# Mutational analysis of a minibinder against a bacterial cell surface protein

The target is a bacterial cell surface protein.

Target sequence: MPKTDINVIKNQSKSILNSKLIATVNVGVNPTAMAITSDSTKLYVANGNNYGIAGSDTVTLIDLKTFMPILTISSGTFNQPYTVTLSKDETKAYVTNSNAATISIIDTATNQVTGTIDGFNGPSGMVITPDGTKAYVNNYGASTAIPSGSGNTVSVVDLVGEKIIEEITLSEYTQAAAPAAIAISPKGDFVYTANYTNGEPWQGTLSKISTVTNTVVDTIGGAPFLASSPFLFGMFAIKFDASGKFAYLTNFGSNNFAPYGTTVCVIDLEQKTQSALIELGIQPSGFDITPDGLYGFVSNYNTLYSSGAPNYTGLTAGQGTVNIIDLATNLLVPITINVGQSPGAILMSPDGKYAFVSNYTANTVSVISVYGE

Starting binder sequence: MLEKIKEALKKAPEVKTDEEFEKFLAEIFELLAEAREEINKMEDSEEKEEDEFELDELRAEFYEIYKRLWHMLHS

Predicted starting complex, target first:
């Protein structure tokens, strides 16, 4: 019997414990959100603005076969890009211009900007309905507004006509919702915004929007004095599980004062309750789920400024990390992955092989092999 | 105002139930909001800056207590 054949066949192991950084890719300035093609071959990276220095206001295209930047997309229409979202047929990429009133439209066949959609207020995120015909865009408020984060609406966009067709007001009370993150349910029947509300991170809420009526039908959170209520604290990202029964929110907290956020909140959406509170590093920011639904990858931004504020974690200031959550147990996998400085977003490849982490201050994207290969 | 927060935080070991937790949270949240409002009314000064730092430290202490109590009551 050939012993070597048996050993080769038996020795295929995949373990989340082997997850590790395998590459770091240089991109433009202050990278934020990313979009990946469904075939896992290309990554679009939104690059922000740092006083107009070279590499500001661009989109980097990365070839995922080589982990090399292959194109820098520039346009006079870019003004602090924040998110990039592919159309469902992937013929277009939409770039939110967070310091403007616009979304830029990239033709993915040419990788050139072909137009804009106008009428937003510091747009920060975009979700597209399953049929690809509409988008919901959260208007956080331009960073140049005083106060920053003064937005209170979600724009409904007709993607066929490339125009806003409706504005949804999030709060009817005297205070702006400040919607910082947006997600759509797997069935596309609800959109949620994660709101900072009144600029106070201790009173974060979720607005639930019906995509049938384009109205706010419910609000979750905003009263942390109820023990079963979610404690929403300066939220940065929201993601559904595949069933749409649970939402995961990164409690980022604040850049500017203690306490910094250190948790992921798991919400049972039917009960409107916090079903888990997962302790992580400082300023959990980006979150995404592996395609098999087994693991959540979380970036820890850790931007501790030299302000004299206490360091409650013992981590080195500015060291970005990634934690991994076992979603069956809501417990951390016992590894921590070092990435670049100020990681703000995570995106899983559709093939389940890689996690991509944008490092805002480092001007890089970290590539994590999910199973160490 | 900040002393009231410190005194209320000392009650954390007495919290054994969800109902006691809710009462504890409601008291602390109200005291933090009152202190923030009072500090915001102060003129810019070293005293205001010192009170802002102390309030932030108390908020950080409360956040750690919240996480501990939540896990004790709900894991």
């Amino acid at each position: 019997m050939p012993k070597t054949d048996i050993n080769v066949i038996k020795n295929q192991s995949k373990s989340i414990l082997n997850s590790k950084l395998i590459a770091t890719v240089n991109v433009g300035v202050n990278p934020t959100a990313m979009a990946i093609t469904s075939d896992s071959t290309k990554l679009y990276v939104a690059n922000g603005n740092n006083y107009g220095i070279a590499g500001s206001d661009t989109v980097t295209l990365i070839d995922l076969k080589t982990f090399m930047p292959i194109l820098t997309i520039s346009s006079g229409t870019f003004n602090q890009p924040y998110t990039v979202t592919l159309s469902k047929d992937e013929t277009k990429a939409y770039v939110t211009n967070s310091n403007a009133a616009t979304i830029s439209i990239i033709d993915t066949a040419t990788n050139q900007v072909t137009g804009t959609i106008d009428g937003f207020n510091g747009p920060s995120g975009m979700v597209i309905t399953p049929d690809g015909t509409k988008a919901y865009v959260n208007n956080y408020g331009a960073s140049t507004a005083i106060p920053s984060g003064s937005g209170n609406t979600v724009s409904v966009v007709d993607l066929v006509g490339e125009k806003i067709i409706e504005e949804i007001t999030l709060s009817e009370y005297t205070q702006a919702a400040a919607p910082a993150a947006i997600a759509i349910s797997p069935k596309g029947d609800f959109v949620y915004t994660a709101n900072y509300t009144n600029g106070e991170p201790w009173q974060g809420t979720l607005s639930k929007i019906s995509t049938v009526t384009n109205t706010v039908v419910d609000t979750i959170g905003g009263a942390p004095f109820l023990a079963s209520s979610p404690f929403l604290f300066g939220m940065f990202a929201i993601k559904f599980d595949a069933s749409g029964k649970f939402a995961y929110l990164t409690n980022f907290g604040s850049n500017n004062f203690a306490p910094y956020g250190t948790t992921v909140c798991v919400i049972d959406l039917e009960q409107k309750t916090q079903s888990a509170l997962i302790e992580l590093g400082i300023q959990p920011s980006g979150f995404d789920i592996t395609p098999d639904g087994l693991y959540g990858f979380v970036s820890n931004y850790n931007t501790l400024y030299s302000s004299g504020a206490p360091n409650y974690t013992g981590l080195t200031a500015g060291q970005g990390t990634v934690n991994i959550i076992d979603l069956a147990t809501n417990l951390l996998v016992p590894i921590t992955i070092n990435v670049g400085q100020s990681p703000g977003a995570i995106l899983m490849s559709p093939d389940g092989k890689y996690a991509f982490v944008s490092n805002y201050t480092a001007n890089t994207v970290s590539v994590i092999s999910v199973y160490g290969e | 105002m900040l002393e009231k927060i410190k005194e209320a935080l000392k009650k954390a070991p007495e919290v054994k139930t969800d109902e006691e937790f809710e009462k504890f949270l409601a008291e602390i949240f109200e005291l933090l909001a009152e202190a923030r409002e009072e500090i915001n009314k102060m003129e810019d000064s070293e005293e205001k800056e010192e009170d802002e730092f102390e309030l932030d430290e108390l908020r950080a202490e409360f956040y750690e207590i919240y996480k501990r109590l939540w896990h004790m009551l709900h894991s």

All structures and changes in binding described here are computed predictions, unconfirmed by measurement.

Trial 1. The starting binder, the first incumbent, receives valine in place of Leu25, tyrosine in place of Phe62 and leucine in place of His71. Leu25, on helix 2, touches target Phe225; on helix 3, Phe62 touches target Trp202, and His71 hydrogen-bonds to target Glu279 and the Leu277 backbone. With these mutations included, the binder is predicted to underperform the incumbent. The variant cannot be placed reliably on the target. Leucine cannot make the histidine's hydrogen bonds, which may contribute.

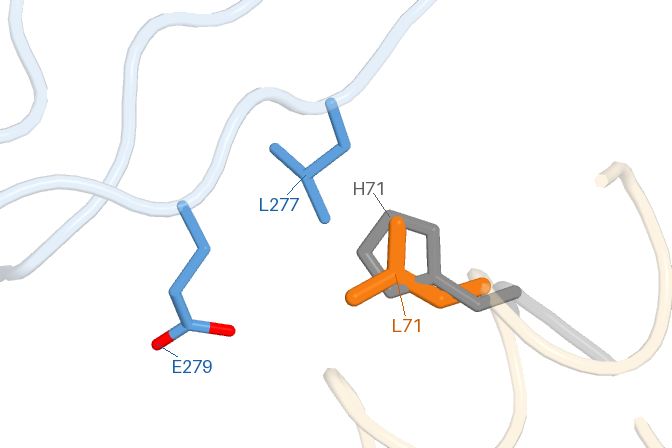
Leucine in place of binder His71 near target Leu277 and Glu279, with the old side chain gray, the new one orange and target residues blue. These views use one predicted model apiece and draw its polar contacts as dashes; the text follows the consensus of the predictions, so the two can differ.

Trial 2. Helix 2 takes leucine in place of Glu22 and valine in place of Leu25. Glu22 rests against target Leu226 and Ala227 and hydrogen-bonds to the Ala227 backbone, while Leu25 meets target Phe225. In the computed evaluation, the pair hurts binding badly. No dependable complex emerges. Plausibly, leucine forfeits the hydrogen bond while the shorter valine reaches the target loop less well.

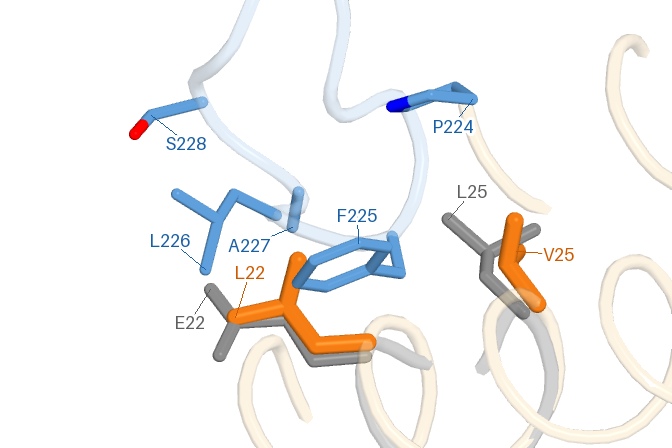
Leucine and valine in place of binder Glu22 and Leu25, overlaid on the incumbent's pose near target Phe225, Leu226 and Ala227.

Trial 3. The binder carries isoleucine in place of Glu22, which bonds to the target Ala227 backbone, and aspartate in place of Glu64, a helix 3 residue that grazes target Tyr312. The predicted affinity trails that of the incumbent by a wide margin. The new contacts are uncertain, but Glu64 has so little contact to lose that position 22 is the likelier cause.

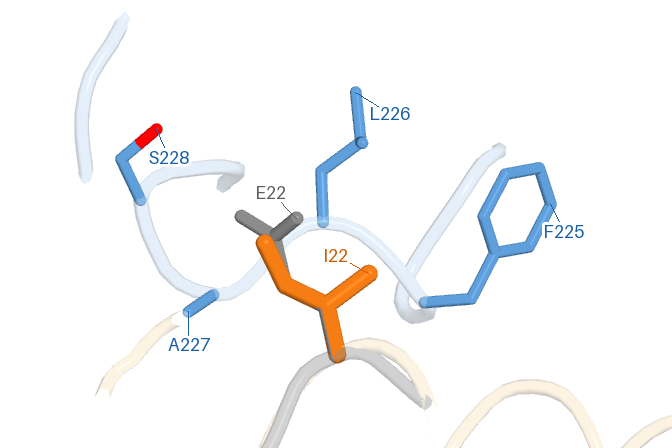
Isoleucine in place of binder Glu22, overlaid on the incumbent's pose near target Leu226 and Ala227.

Trial 4. The mutations are glutamine in place of Asp18 and valine in place of Leu25, helix 2 residues that touch target Ala227 and Phe225, respectively. With both, the binder's modelled hold loosens greatly. Its position on the target is unresolved. Valine, which branches close to the backbone and suits helices less well than leucine, is again suspect, although it is not tested alone.

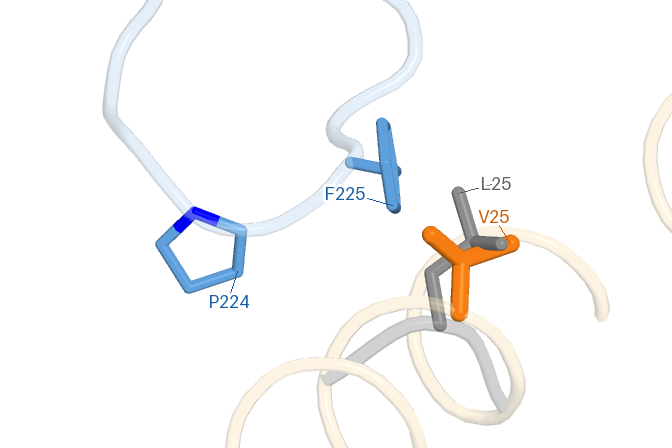
Valine in place of binder Leu25, near target Pro224 and Phe225.

Trial 5. Helix 3 receives isoleucine in place of Glu64 and tyrosine in place of Trp70. Glu64 only brushes target Tyr312, whereas Trp70 lies along the target strand from Gln274 to Leu277. Against the target, this form is predicted to perform far worse than the incumbent. No reliable contacts can be assigned, but tyrosine's smaller ring may cover too little of the strand.

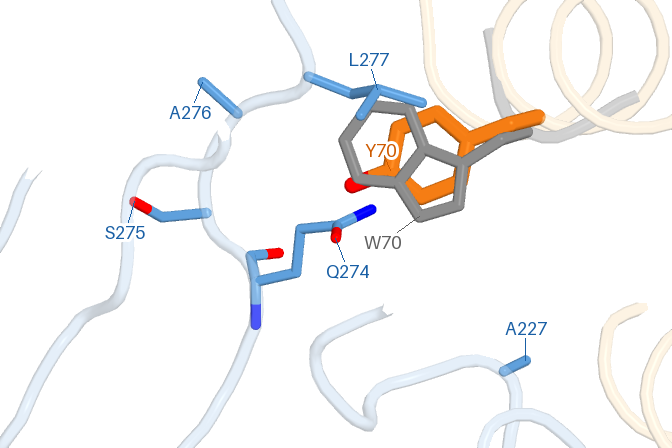
Tyrosine in place of binder Trp70, overlaid on the incumbent's pose near target Gln274 to Leu277.

Trial 6. The binder takes tryptophan in place of Leu25, beside target Phe225, and leucine in place of Trp70, over target Gln274 to Leu277. This exchange is predicted to be highly detrimental to binding. The bound arrangement is undetermined. Tryptophan may crowd the loop, while leucine, though hydrophobic, lacks the broad, flat face that tryptophan offers the strand.

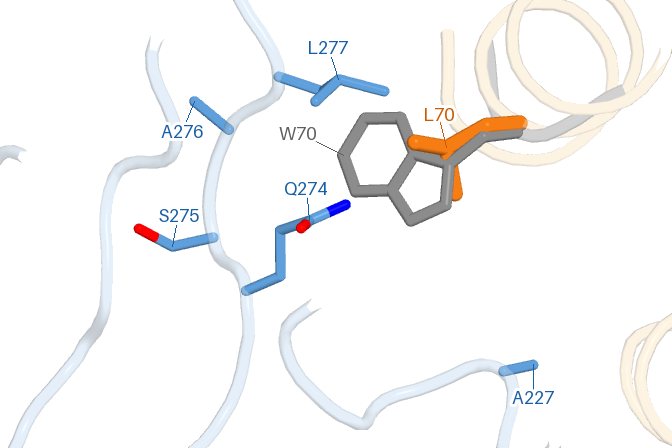
Leucine in place of binder Trp70, overlaid on the incumbent's pose near target Gln274 to Leu277.

Trial 7. Leucine in place of Glu22 is paired with tyrosine in place of Ala60, on helix 3. Glu22 contacts target Leu226 and Ala227, and Ala60 touches target Tyr312. As long as both are included, the binder is expected to fall far short of the incumbent. No trustworthy placement results. The hydrogen bond from position 22 is again impossible, and tyrosine may not fit where alanine sits.

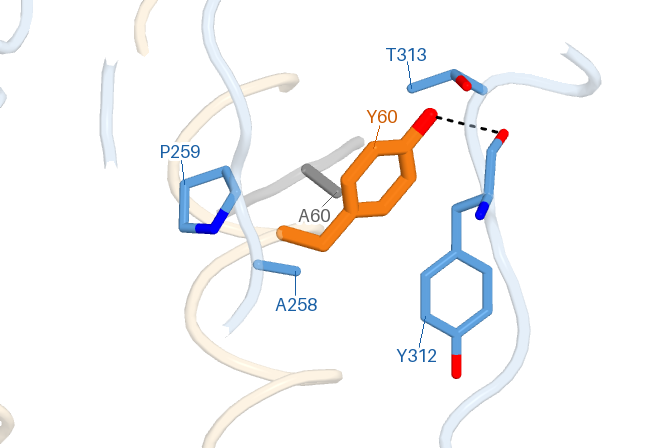
Tyrosine in place of binder Ala60, near target Pro259 and Tyr312.

Trial 8. Helix 3 carries threonine in place of Phe53, which has no consistent target contact, and asparagine in place of Trp70, which covers target Gln274 to Leu277. Evaluated computationally, the mutations harm binding severely. The interface cannot be defined. A small polar residue probably gives up tryptophan's packing, although losing Phe53 could also disturb the binder's own fold.

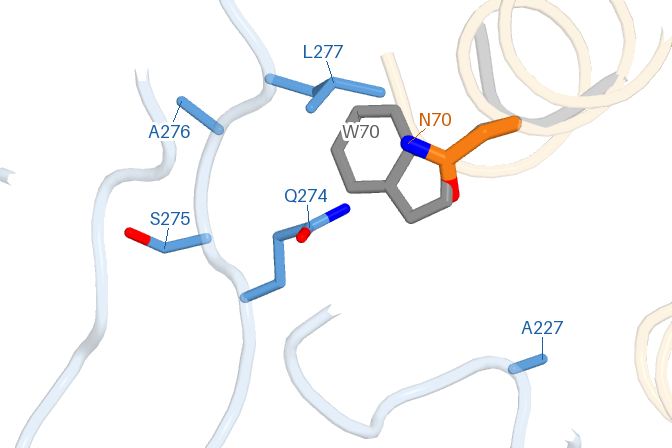
Asparagine in place of binder Trp70, overlaid on the incumbent's pose near target Gln274 to Leu277.

Trial 9. The binder receives leucine in place of Glu22, serine in place of Arg59 and glutamine in place of Lys67. Glu22 bonds to target Ala227; on helix 3, Arg59 forms a salt bridge with target Glu200, and Lys67 forms one with target Glu279 while hydrogen-bonding to Thr262. The computed affinity lies far below the incumbent's. The modelled complex is too uncertain to interpret, but neutral replacements cannot keep either salt bridge, which probably compounds the change at position 22.

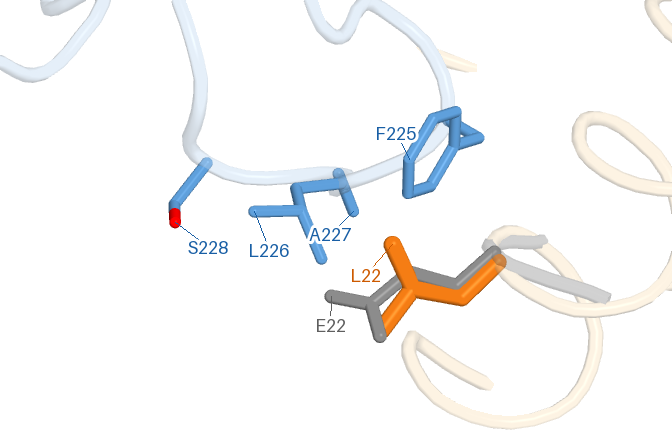
Leucine in place of binder Glu22, overlaid on the incumbent's pose near target Phe225 to Ser228.

Trial 10. The binder's mutations are tryptophan in place of both Glu22 and Tyr66, and leucine in place of Lys67. Glu22 bonds to target Ala227, Tyr66 touches target Phe231 and Leu277 and hydrogen-bonds to Gln274, and Lys67 pairs with target Glu279. With these changes, the predicted hold loosens sharply. No clear binding geometry is found. Added bulk and lost polar partners are both plausible causes, and the starting design remains the incumbent.

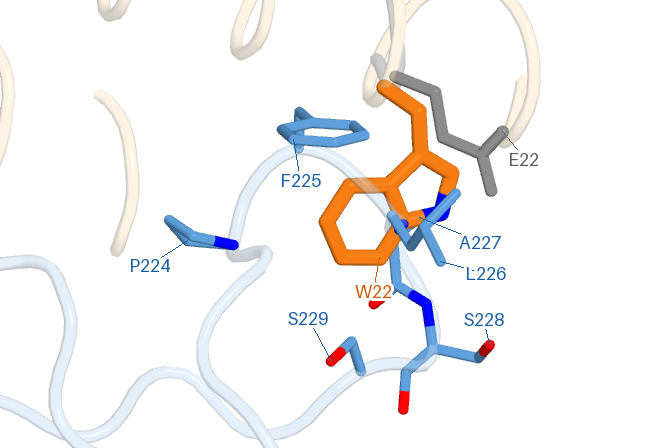
Tryptophan in place of binder Glu22, overlaid on the incumbent's pose near target Pro224 to Ser229.

Trial 11. Helix 2 takes tyrosine in place of Phe29, which touches target Pro224, and lysine in place of Ala33, which has no regular target partner. Against the target, this form is predicted to perform better than the incumbent, and it is carried forward. Tyr29 hydrogen-bonds to target Gln203 and lies against it and Phe225, while Lys33 only skims target Glu200. Binder Tyr63 also gains packing and a backbone hydrogen bond with target Thr263. The added bonds may explain the gain, as may a positive charge near the target's glutamate; the mutations cannot be credited separately.

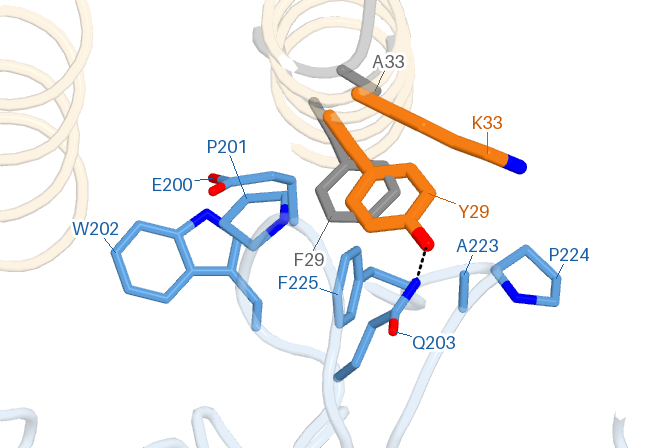
Tyrosine and lysine in place of binder Phe29 and Ala33, near target Glu200, Gln203 and Phe225.

Trial 12. Helix 3 takes glycine in place of Arg59 and tryptophan in place of Tyr63. Arg59 pairs with target Glu200, bonds to the Ala258 backbone and touches Pro259. Tyr63 sits among target Trp202, Phe231, Phe233 and Pro259, hydrogen-bonding to Thr262 and Thr263. Applied to this binder, the pair is predicted to be strongly detrimental, and the incumbent stays. Gly59 hardly reaches target Pro259, Trp63 keeps only target Phe231 and Phe233, and binder His71 loses its bond to target Glu279. Aromatic packing alone seems unable to replace the polar network, and glycine may also destabilize the helix.

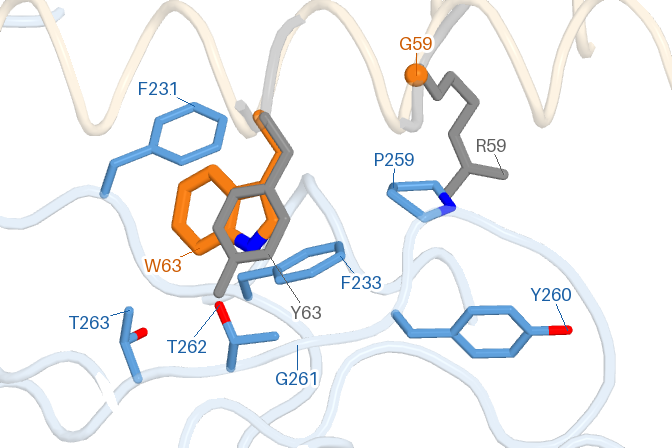
Glycine and tryptophan in place of binder Arg59 and Tyr63, near target Phe231, Phe233, Pro259 and Thr263.

Trial 13. Helix 3 receives aspartate in place of Glu46, which makes no lasting target contact, and asparagine in place of Asp56, which touches target Phe257 and Ala258. With both included, the binder is predicted to outbind the incumbent, which it replaces. Asn56 keeps the same neighbours and Asp46 gains none, so the contacts do not explain the result. A neutral amide may be easier to accommodate than a charge beside these nonpolar residues.

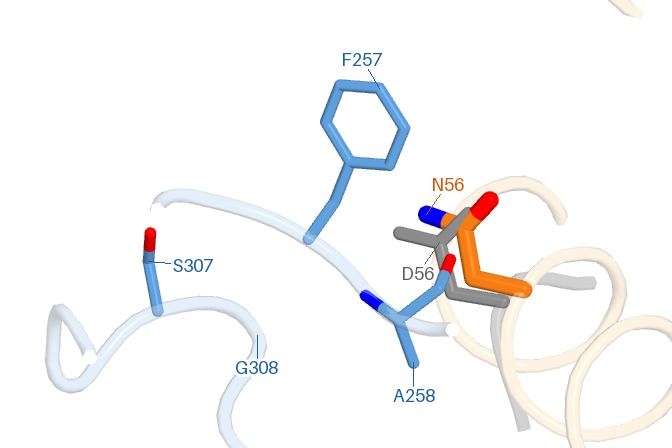
Asparagine in place of binder Asp56, near target Phe257 and Ala258.

Trial 14. Helix 2 carries leucine in place of Asp18, aspartate in place of Glu22 and phenylalanine in place of Tyr29. Asp18 touches target Ala227, Glu22 contacts target Leu226 and Ala227, and Tyr29 meets target Gln203 and Phe225. In the computed evaluation, the set helps binding and is kept. Leu18 scarcely touches target Ala227, Asp22 preserves the hydrogen bond to that residue's backbone, and the restored Phe29 now lies against target Pro201, Trp202 and Ala223. Binder Leu25 gains contact with target Leu226, and binder Trp70 gains a hydrogen bond to the target Ala227 backbone. The shorter acid may let the loop settle closer, but no single mutation is isolated.

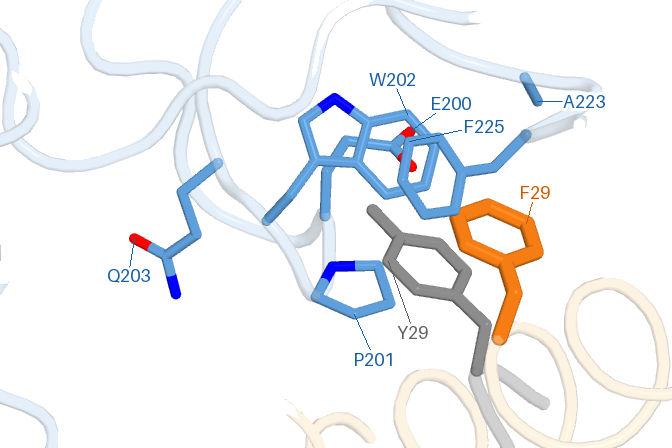
Phenylalanine in place of binder Tyr29, near target Pro201, Trp202 and Ala223.

The best design is that of trial 14, predicted to bind far better than the start, with a confidently modelled interface. It differs from the start by Leu18, Asp22, Lys33, Asp46 and Asn56.

Final binder sequence: MLEKIKEALKKAPEVKTLEEFDKFLAEIFELLKEAREEINKMEDSDEKEEDEFELNELRAEFYEIYKRLWHMLHS

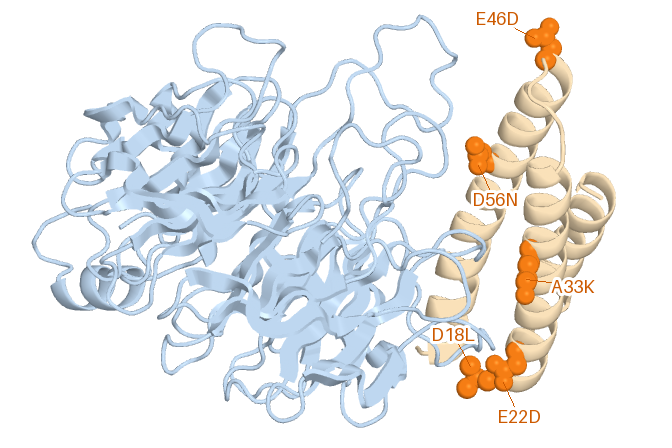
The whole final complex, with the target pale blue, the binder pale orange and side chains that differ from the start as orange spheres.

The predictions favor a helix 3 that combines aromatic packing with polar bonds. Binder Tyr63 meets target Phe231 and Phe233 while bonding to Thr262 and Thr263, and binder Tyr66 and Trp70 cover the target strand around Gln274 and Leu277. Binder Lys67 and His71 supply a positive charge and a hydrogen bond for target Glu279, while binder Arg59 reaches the target Pro201 backbone. On helix 2, the predictions favor an acidic residue at position 22 that bonds to the target Ala227 backbone, leucine at 25 against target Phe225, and an aromatic ring at 29.

Because every trial combines mutations, the cautions are tentative. The predictions disfavor hydrophobic residues at binder position 22, valine or tryptophan at 25, bulk at 60, tryptophan at 63 or 66, smaller side chains at 70, and removal of the charged or hydrogen-bonding groups at 59, 67 and 71.